Mutations in a nanobody against a Pontibacter DUF6438 protein

A lone tryptophan stood out among the polar, charged and nonpolar side chains of the site, a surface formed mostly by strands of a DUF6438 domain-containing protein from Pontibacter. The binder was a 124-residue nanobody. All structures and binding changes were computed, and none was measured in the laboratory.

Target sequence: MGLSSCASKGVCQASGKSQPALPLLQFQKAPCYGACPAYEANIMQDGSITLISWGNIGIPENDTVQLCLPKQELQQLKTDLAALNYTSLVDAYLTQWTDRPSTYLTFYENGKVAKRVKHQEGGPASLVTFQQQLHEKLLKLVKQKTEQP

Starting nanobody: QVQLQESGGGLVQAGGSLRLSCATSTHLSSLSVVAWFRQAPGKEREFVAVLLWVTGGTDYANSVKNRFTISRDNAKNTVYLQMNSLKPEDTAVYYCAALRRIFDYDDASTYDNWGQGTQVTVSS

Here is the predicted structure of the unmutated complex.
Amino acid sequence: MGLSSCASKGVCQASGKSQPALPLLQFQKAPCYGACPAYEANIMQDGSITLISWGNIGIPENDTVQLCLPKQELQQLKTDLAALNYTSLVDAYLTQWTDRPSTYLTFYENGKVAKRVKHQEGGPASLVTFQQQLHEKLLKLVKQKTEQP
Amino acid sequence: QVQLQESGGGLVQAGGSLRLSCATSTHLSSLSVVAWFRQAPGKEREFVAVLLWVTGGTDYANSVKNRFTISRDNAKNTVYLQMNSLKPEDTAVYYCAALRRIFDYDDASTYDNWGQGTQVTVSS
Repeated sequence: MGLSSCASKGVCQASGKSQPALPLLQFQKAPCYGACPAYEANIMQDGSITLISWGNIGIPENDTVQLCLPKQELQQLKTDLAALNYTSLVDAYLTQWTDRPSTYLTFYENGKVAKRVKHQEGGPASLVTFQQQLHEKLLKLVKQKTEQP
Repeated sequence: QVQLQESGGGLVQAGGSLRLSCATSTHLSSLSVVAWFRQAPGKEREFVAVLLWVTGGTDYANSVKNRFTISRDNAKNTVYLQMNSLKPEDTAVYYCAALRRIFDYDDASTYDNWGQGTQVTVSS
């Protein structure tokens, strides 16, 4: 079976199941003063992503794009989420500075919000690394999507 | 600007049920959240439930978990709050609120787009 049927498999997870996807994670980068990237990414259990631009990411503000995490990257994300152990996090890691940008993570269990973490500064190194890596991955997907003919 | 109109309030005995409706103007697909808040006499508005529009994810105040269910009907541009096992402590004016972009969705002060409210009274 060497034939490429890419059009029918262009969605994240090709599956014979007709199930509605449940949410995995919401990741938001709030607008800041200046030209910082800002957006809301809604990541589903099947790796599909609905991303809404809030500016400075190469997509007009308030526009939405549909992105896809390949299976290997989706599995890595799920592994990293489990290692993050959201029950060990506090609800907010704040700075004393009023103009610092905020990042929000919303964790789900069975379609319901289980935890939200607001982050400006500090916290476990694993949380900071996770947010940075996810942000870079999402911007890469946006760039790939916007460079398609 | 989204216009919001609540309905479905009334008087009910403890243990009973009501379903509130929040009719919205067009453009529901561009919203980030739709939430319900309530205000009892002499108290501030408190968070009840939220629907995260893009994912269908939901969150609830601890006092209403497993008794209240938020849901939507996109064809009718309407969000519902099904309230079961009602208690006298649930007596309040119930408000819906919606915004395109919100982060602290359980904080009433972040919303500037509210319906007029509907009274729910639960008798003992």

Residues were numbered sequentially along each chain, without an antibody numbering scheme. Each candidate carried mutations in the binder and was compared with the parent sequence, the best design up to that point.

T55K replaced a CDR2 threonine that lay against target P23, N42 and M44 and hydrogen-bonded to target Y108. With this mutation, the binder was predicted to bind far less avidly. No reliable complex emerged, perhaps because a long, charged lysine could not fit among these uncharged neighbours.

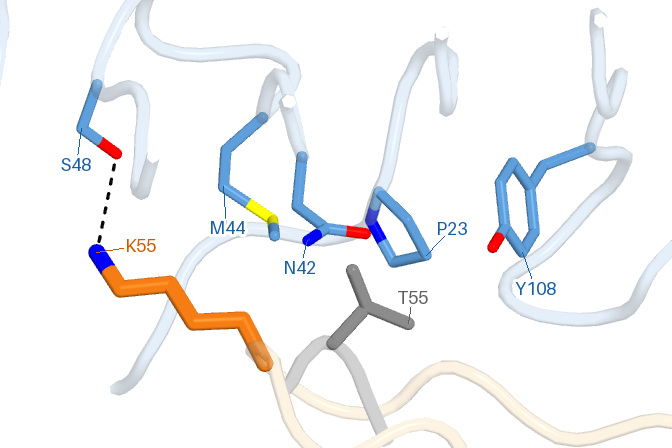
T55K near target P23, N42, M44 and Y108, with the old side chain gray, the new one orange and target residues blue. Only one of the repeated predictions is pictured each time, with dashes for its possible hydrogen bonds; the description keeps to bonds found in a majority of the models.

L52P changed a CDR2 leucine that rested on target Y108. The modelled complex was much less stable. Its geometry was uncertain, but proline, which restricts the backbone and lacks an amide hydrogen, may have distorted the base of the loop.

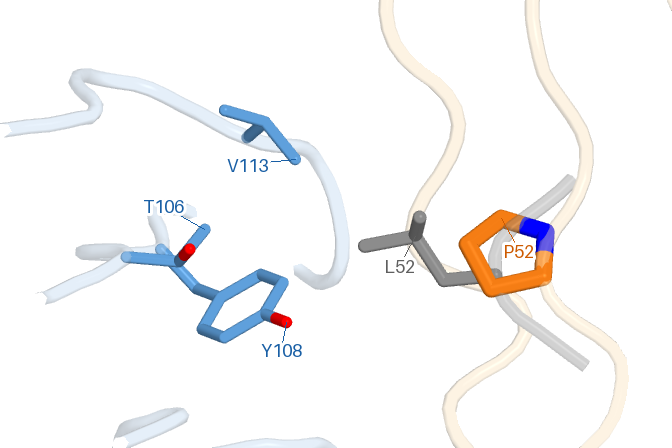
L52P with target T106, Y108 and V113.

D59L altered a CDR2 aspartate in contact with target V113. The candidate was rated as probably a far worse binder. The model found no dependable placement, and the contacts did not explain why, since leucine would ordinarily suit a neighbouring valine.

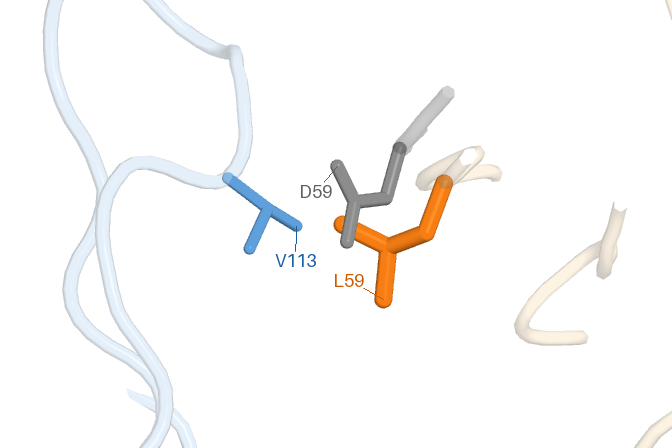
D59L beside target V113.

T55S removed a methyl group from the threonine that met target P23, N42, M44 and Y108. This variant performed better than the parent sequence in the prediction and replaced it. Serine kept the P23 and N42 contacts and the Y108 hydrogen bond but drew away from M44. Together with the lysine result, this suggested a cramped spot suited to a small side chain.

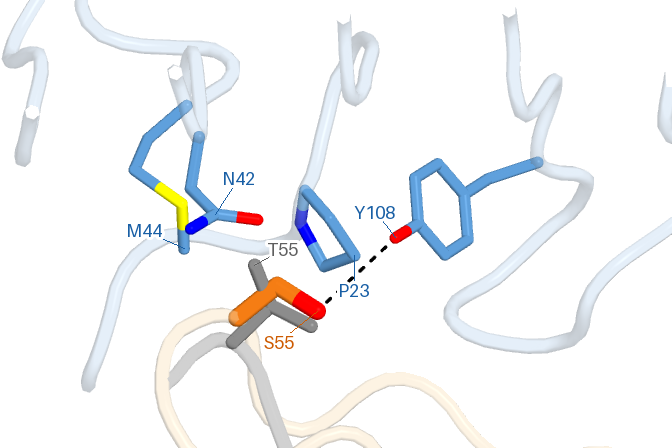
T55S among target P23, N42, M44 and Y108.

L52F+V54A+I102P changed the leucine on target Y108, a CDR2 valine against target N42 and T50, and a CDR3 isoleucine whose backbone hydrogen-bonded to target Q28. Binding was expected to be on par with the parent sequence, which was kept. Binder F52 stayed on Y108, A54 only grazed the target, and P102 met target W54 and made a backbone hydrogen bond to target R116. Binder S55 and Y60 gained contact with target M44 and K112, respectively, while hydrogen bonds from binder S32 to target E40 and from S55 to Y108 disappeared. Gains and losses may have cancelled.

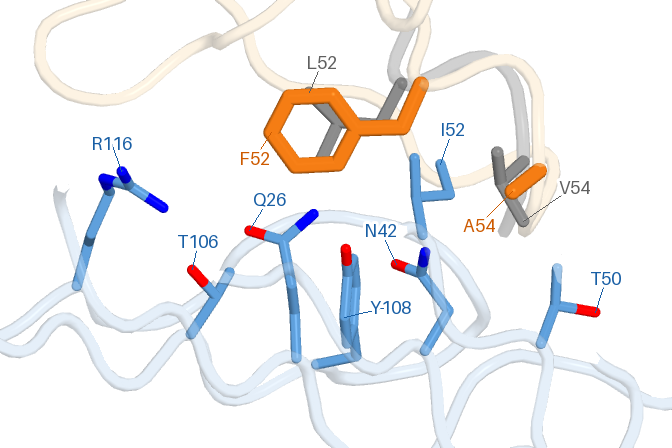
L52F and V54A with target Q26, N42, T50, I52, Y108 and neighbours.

L99I+F103L changed two CDR3 residues. L99 had no stable target contact, whereas F103 lay against target Q28, A30, P31 and Y104 and hydrogen-bonded through its backbone to target R116. Per the model, the pair probably raised affinity, and it was carried forward. I99 stayed off the target, and L103 exchanged P31 for target W54 while keeping the other contacts, although binder S32 lost its bond to target E40. Leucine may have fitted this largely nonpolar patch better, but neither mutation was tested alone.

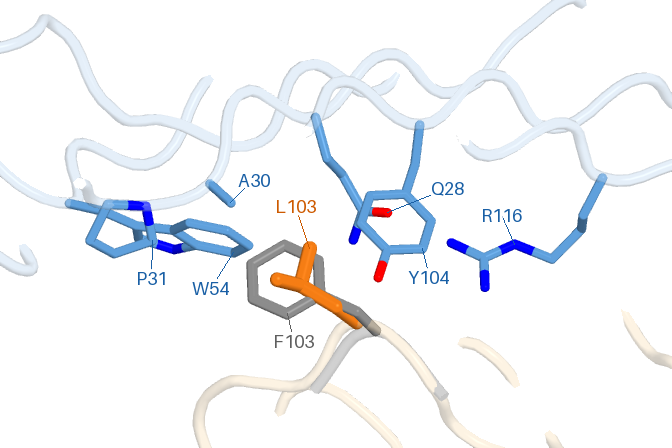
F103L with target Q28, A30, P31, W54, Y104 and R116.

S30R+W53R+S55T replaced a CDR1 serine and a CDR2 tryptophan, neither in steady contact with the target, and the serine beside target P23, N42 and Y108. The binder was predicted to bind much less avidly. Binder R30 made no lasting contact, R53 brushed target I52, T55 regained target M44, and D104 formed a salt bridge with target K118. These added contacts did not explain the drop; threonine's return or a loss of loop support from the tryptophan may have contributed.

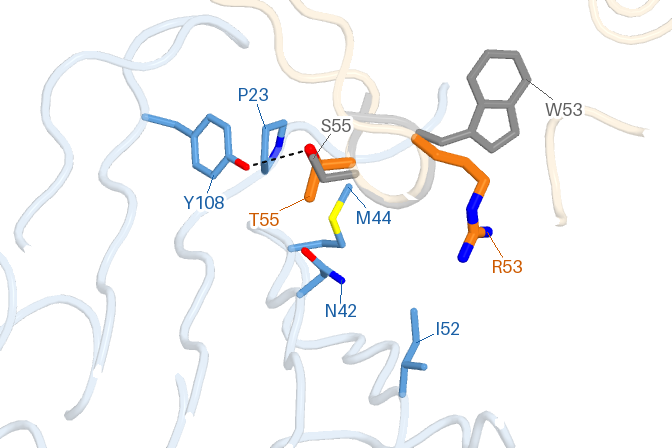
S55T and W53R with target P23, N42, M44, I52 and Y108.

D59N+R101P+L103G changed the aspartate on target V113, the leucine in the patch around target A30, and a CDR3 arginine that lay on target W54, formed a salt bridge with E61 and hydrogen-bonded to N62. The computed complex was far less stable. Binder N59 kept its contact, but P101 only skimmed target Q28 and W54, G103 retained just its backbone bond to target R116, and binder I102 lost its bond to Q28. Stripping CDR3 of both charge pairing and nonpolar packing was the likely cause.

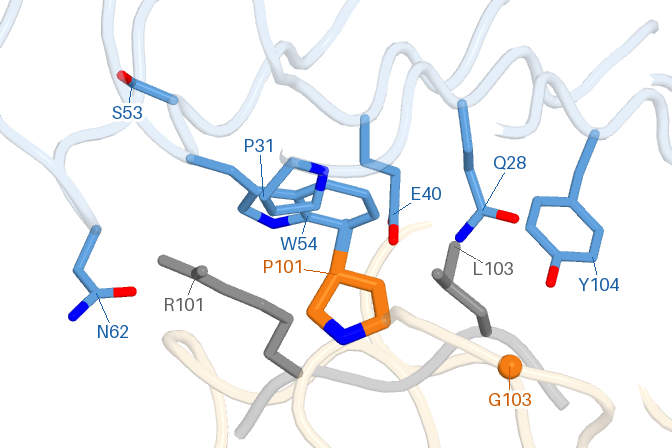
L103G and R101P with target Q28, P31, W54, N62, Y104 and neighbours.

V54A, on its own, shortened the valine against target N42 and T50. The model marked it as probably neutral, and it was not adopted. Alanine still met N42, while the T50 contact and the bond from binder S55 to target Y108 were lost. Neither appeared essential.

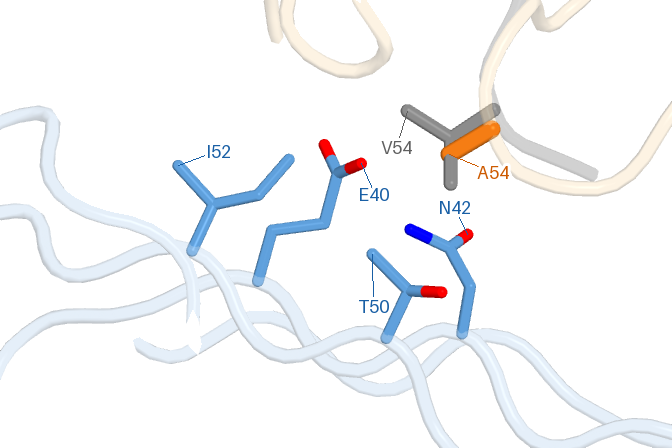
V54A with target E40, N42, T50 and I52.

G57N+R101L+D104N altered a CDR2 glycine lightly touching target P23, Y108 and G111, the arginine paired with target E61, and a CDR3 aspartate hydrogen-bonded to target Y104. In the prediction, this candidate performed far worse than the parent sequence. No trustworthy complex was obtained. Leucine could not form the salt bridge, and asparagine may have crowded the glycine's position, but these effects were not separated.

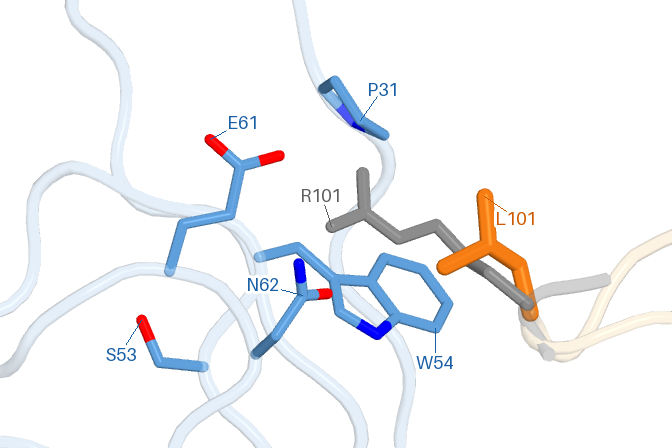
R101L, laid onto the earlier design's pose, with target P31, S53, W54, E61 and N62.

S32R+G57E replaced a CDR1 serine that grazed target E40 and the same glycine near target P23, Y108 and G111. Much weaker binding was expected. The model could not place the binder with confidence. Although arginine might have paired with E40, either large side chain may have lacked room.

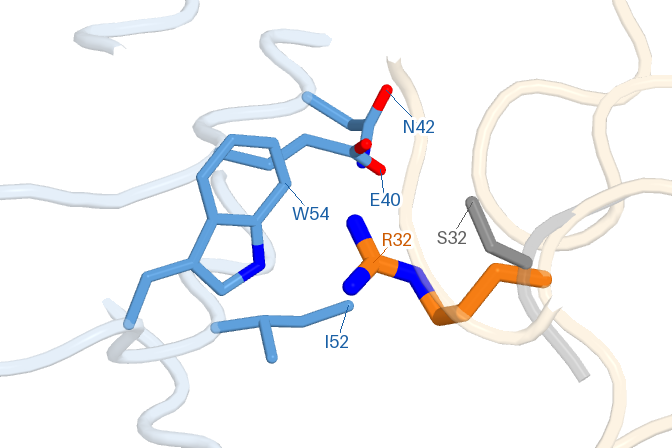
S32R, laid onto the earlier design's pose, with target E40, N42, I52 and W54.

S32N+L52M changed the serine near target E40 and the leucine on target Y108. Per the model, affinity was probably about the same, and the parent sequence stayed. Binder N32 hydrogen-bonded to E40, M52 kept the Y108 contact and Y60 reached target K112, while S55 lost its bond to Y108. Methionine seemed an adequate nonpolar substitute, and the new hydrogen bond brought no evident net benefit.

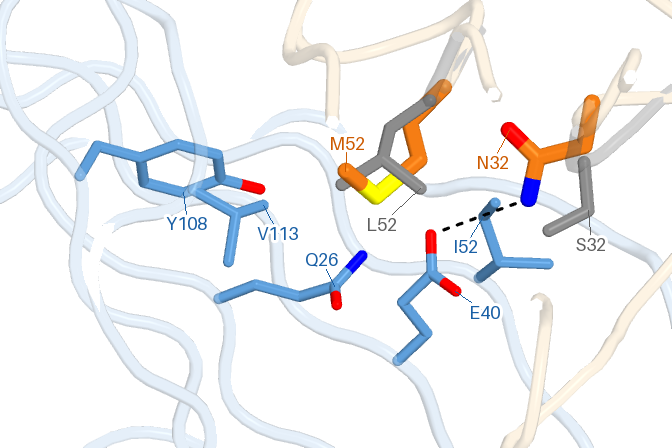
L52M and S32N with target Q26, E40, I52, Y108 and V113.

S55N+L103P+Y105H altered the serine beside target P23, N42 and Y108, the leucine against target Q28, A30, W54 and Y104, and a CDR3 tyrosine resting on target R116. The candidate was predicted to bind far less avidly. No reliable arrangement was found. Asparagine may have been too large, proline may have disturbed the backbone bond to R116, and histidine offered a smaller ring.

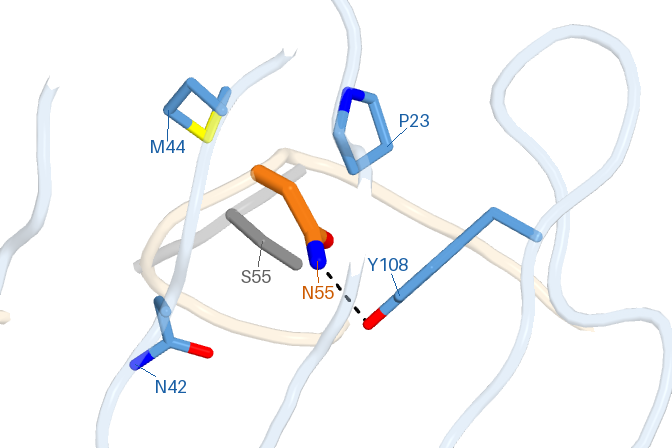
S55N with target P23, N42, M44 and Y108.

L52F+V54A+T110S changed the leucine on target Y108, the valine against target N42 and T50, and a CDR3 threonine without steady target contact. The modelled complex was more stable, and this candidate became the parent sequence. Binder F52 now lay against target Q26 and E40, A54 made only slight contact, and S110 remained off the target. Binder L31 gained target I52, T58 added a hydrogen bond to the backbone of target G111, and S55 traded its Y108 bond for contact with target M44. The small alanine may have let the ring and loop resettle. However, V54A alone had been neutral, as had both CDR2 mutations with I102P in an earlier parent sequence, so no single mutation could be credited.

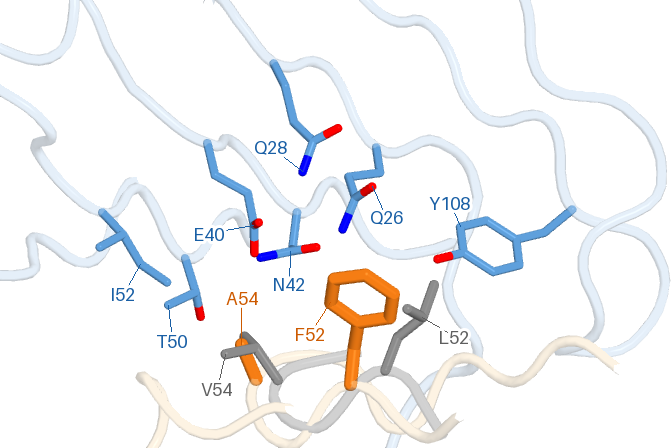
L52F and V54A with target Q26, E40, N42, T50, Y108 and neighbours.

F52L+S55T reverted the phenylalanine on target Q26 and E40 and the serine against target P23, N42 and M44. The result was rated as probably a much worse binder and was discarded. Binder L52 returned to target Y108 and T55 kept the serine's neighbours, but the L31 contact with target I52, the added T58 bond to target G111 and the Y60 contact with target K112 all vanished. The two residues it replaced probably helped seat the surrounding loops.

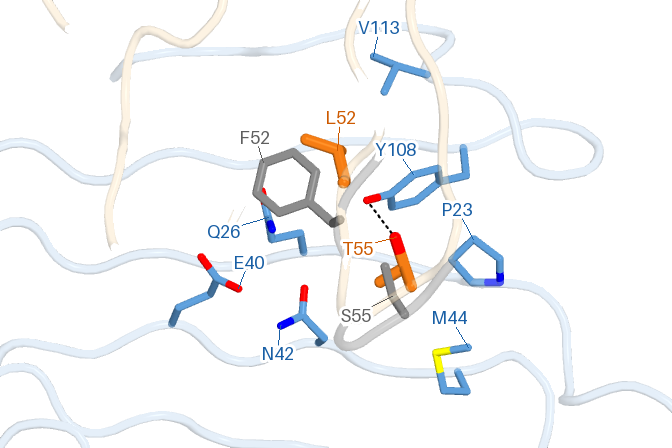
S55T and F52L with target P23, Q26, E40, N42, M44, Y108 and V113.

The best design carried L52F+V54A+T55S+L99I+F103L+T110S. It was predicted to bind far better than the starting nanobody, with a confidently modelled interface.

Final sequence: QVQLQESGGGLVQAGGSLRLSCATSTHLSSLSVVAWFRQAPGKEREFVAVLFWASGGTDYANSVKNRFTISRDNAKNTVYLQMNSLKPEDTAVYYCAAIRRILDYDDASSYDNWGQGTQVTVSS

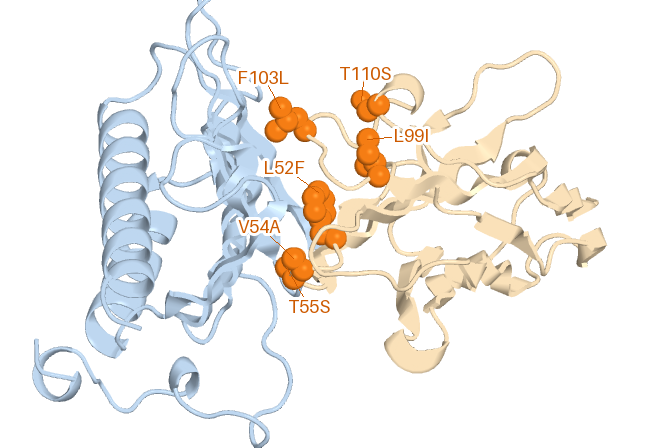
The final complex, with the target pale blue, the binder pale orange and side chains that differ from the start as orange spheres.

Overall, the predictions favored an interface carried by CDR2 and CDR3. In CDR2, they favored a small serine at binder position 55 against target P23, N42 and M44, and a sizeable nonpolar residue at 52, with phenylalanine accompanied by alanine at 54 in the best design. Binder T58 paired its backbone with target G111 and V113, next to the retained D59. In CDR3, they favored arginine at 101 for target W54 and E61, leucine at 103 for the patch around target A30 and Y104, and tyrosine at 105 on target R116, with backbone bonds from 102 and 103 intact. They disfavored lysine or threonine at 55, proline at 52 and leucine at 59. Replacing binder G57 or R101, or putting glycine or proline at 103, also fared poorly, although only in combination with other mutations.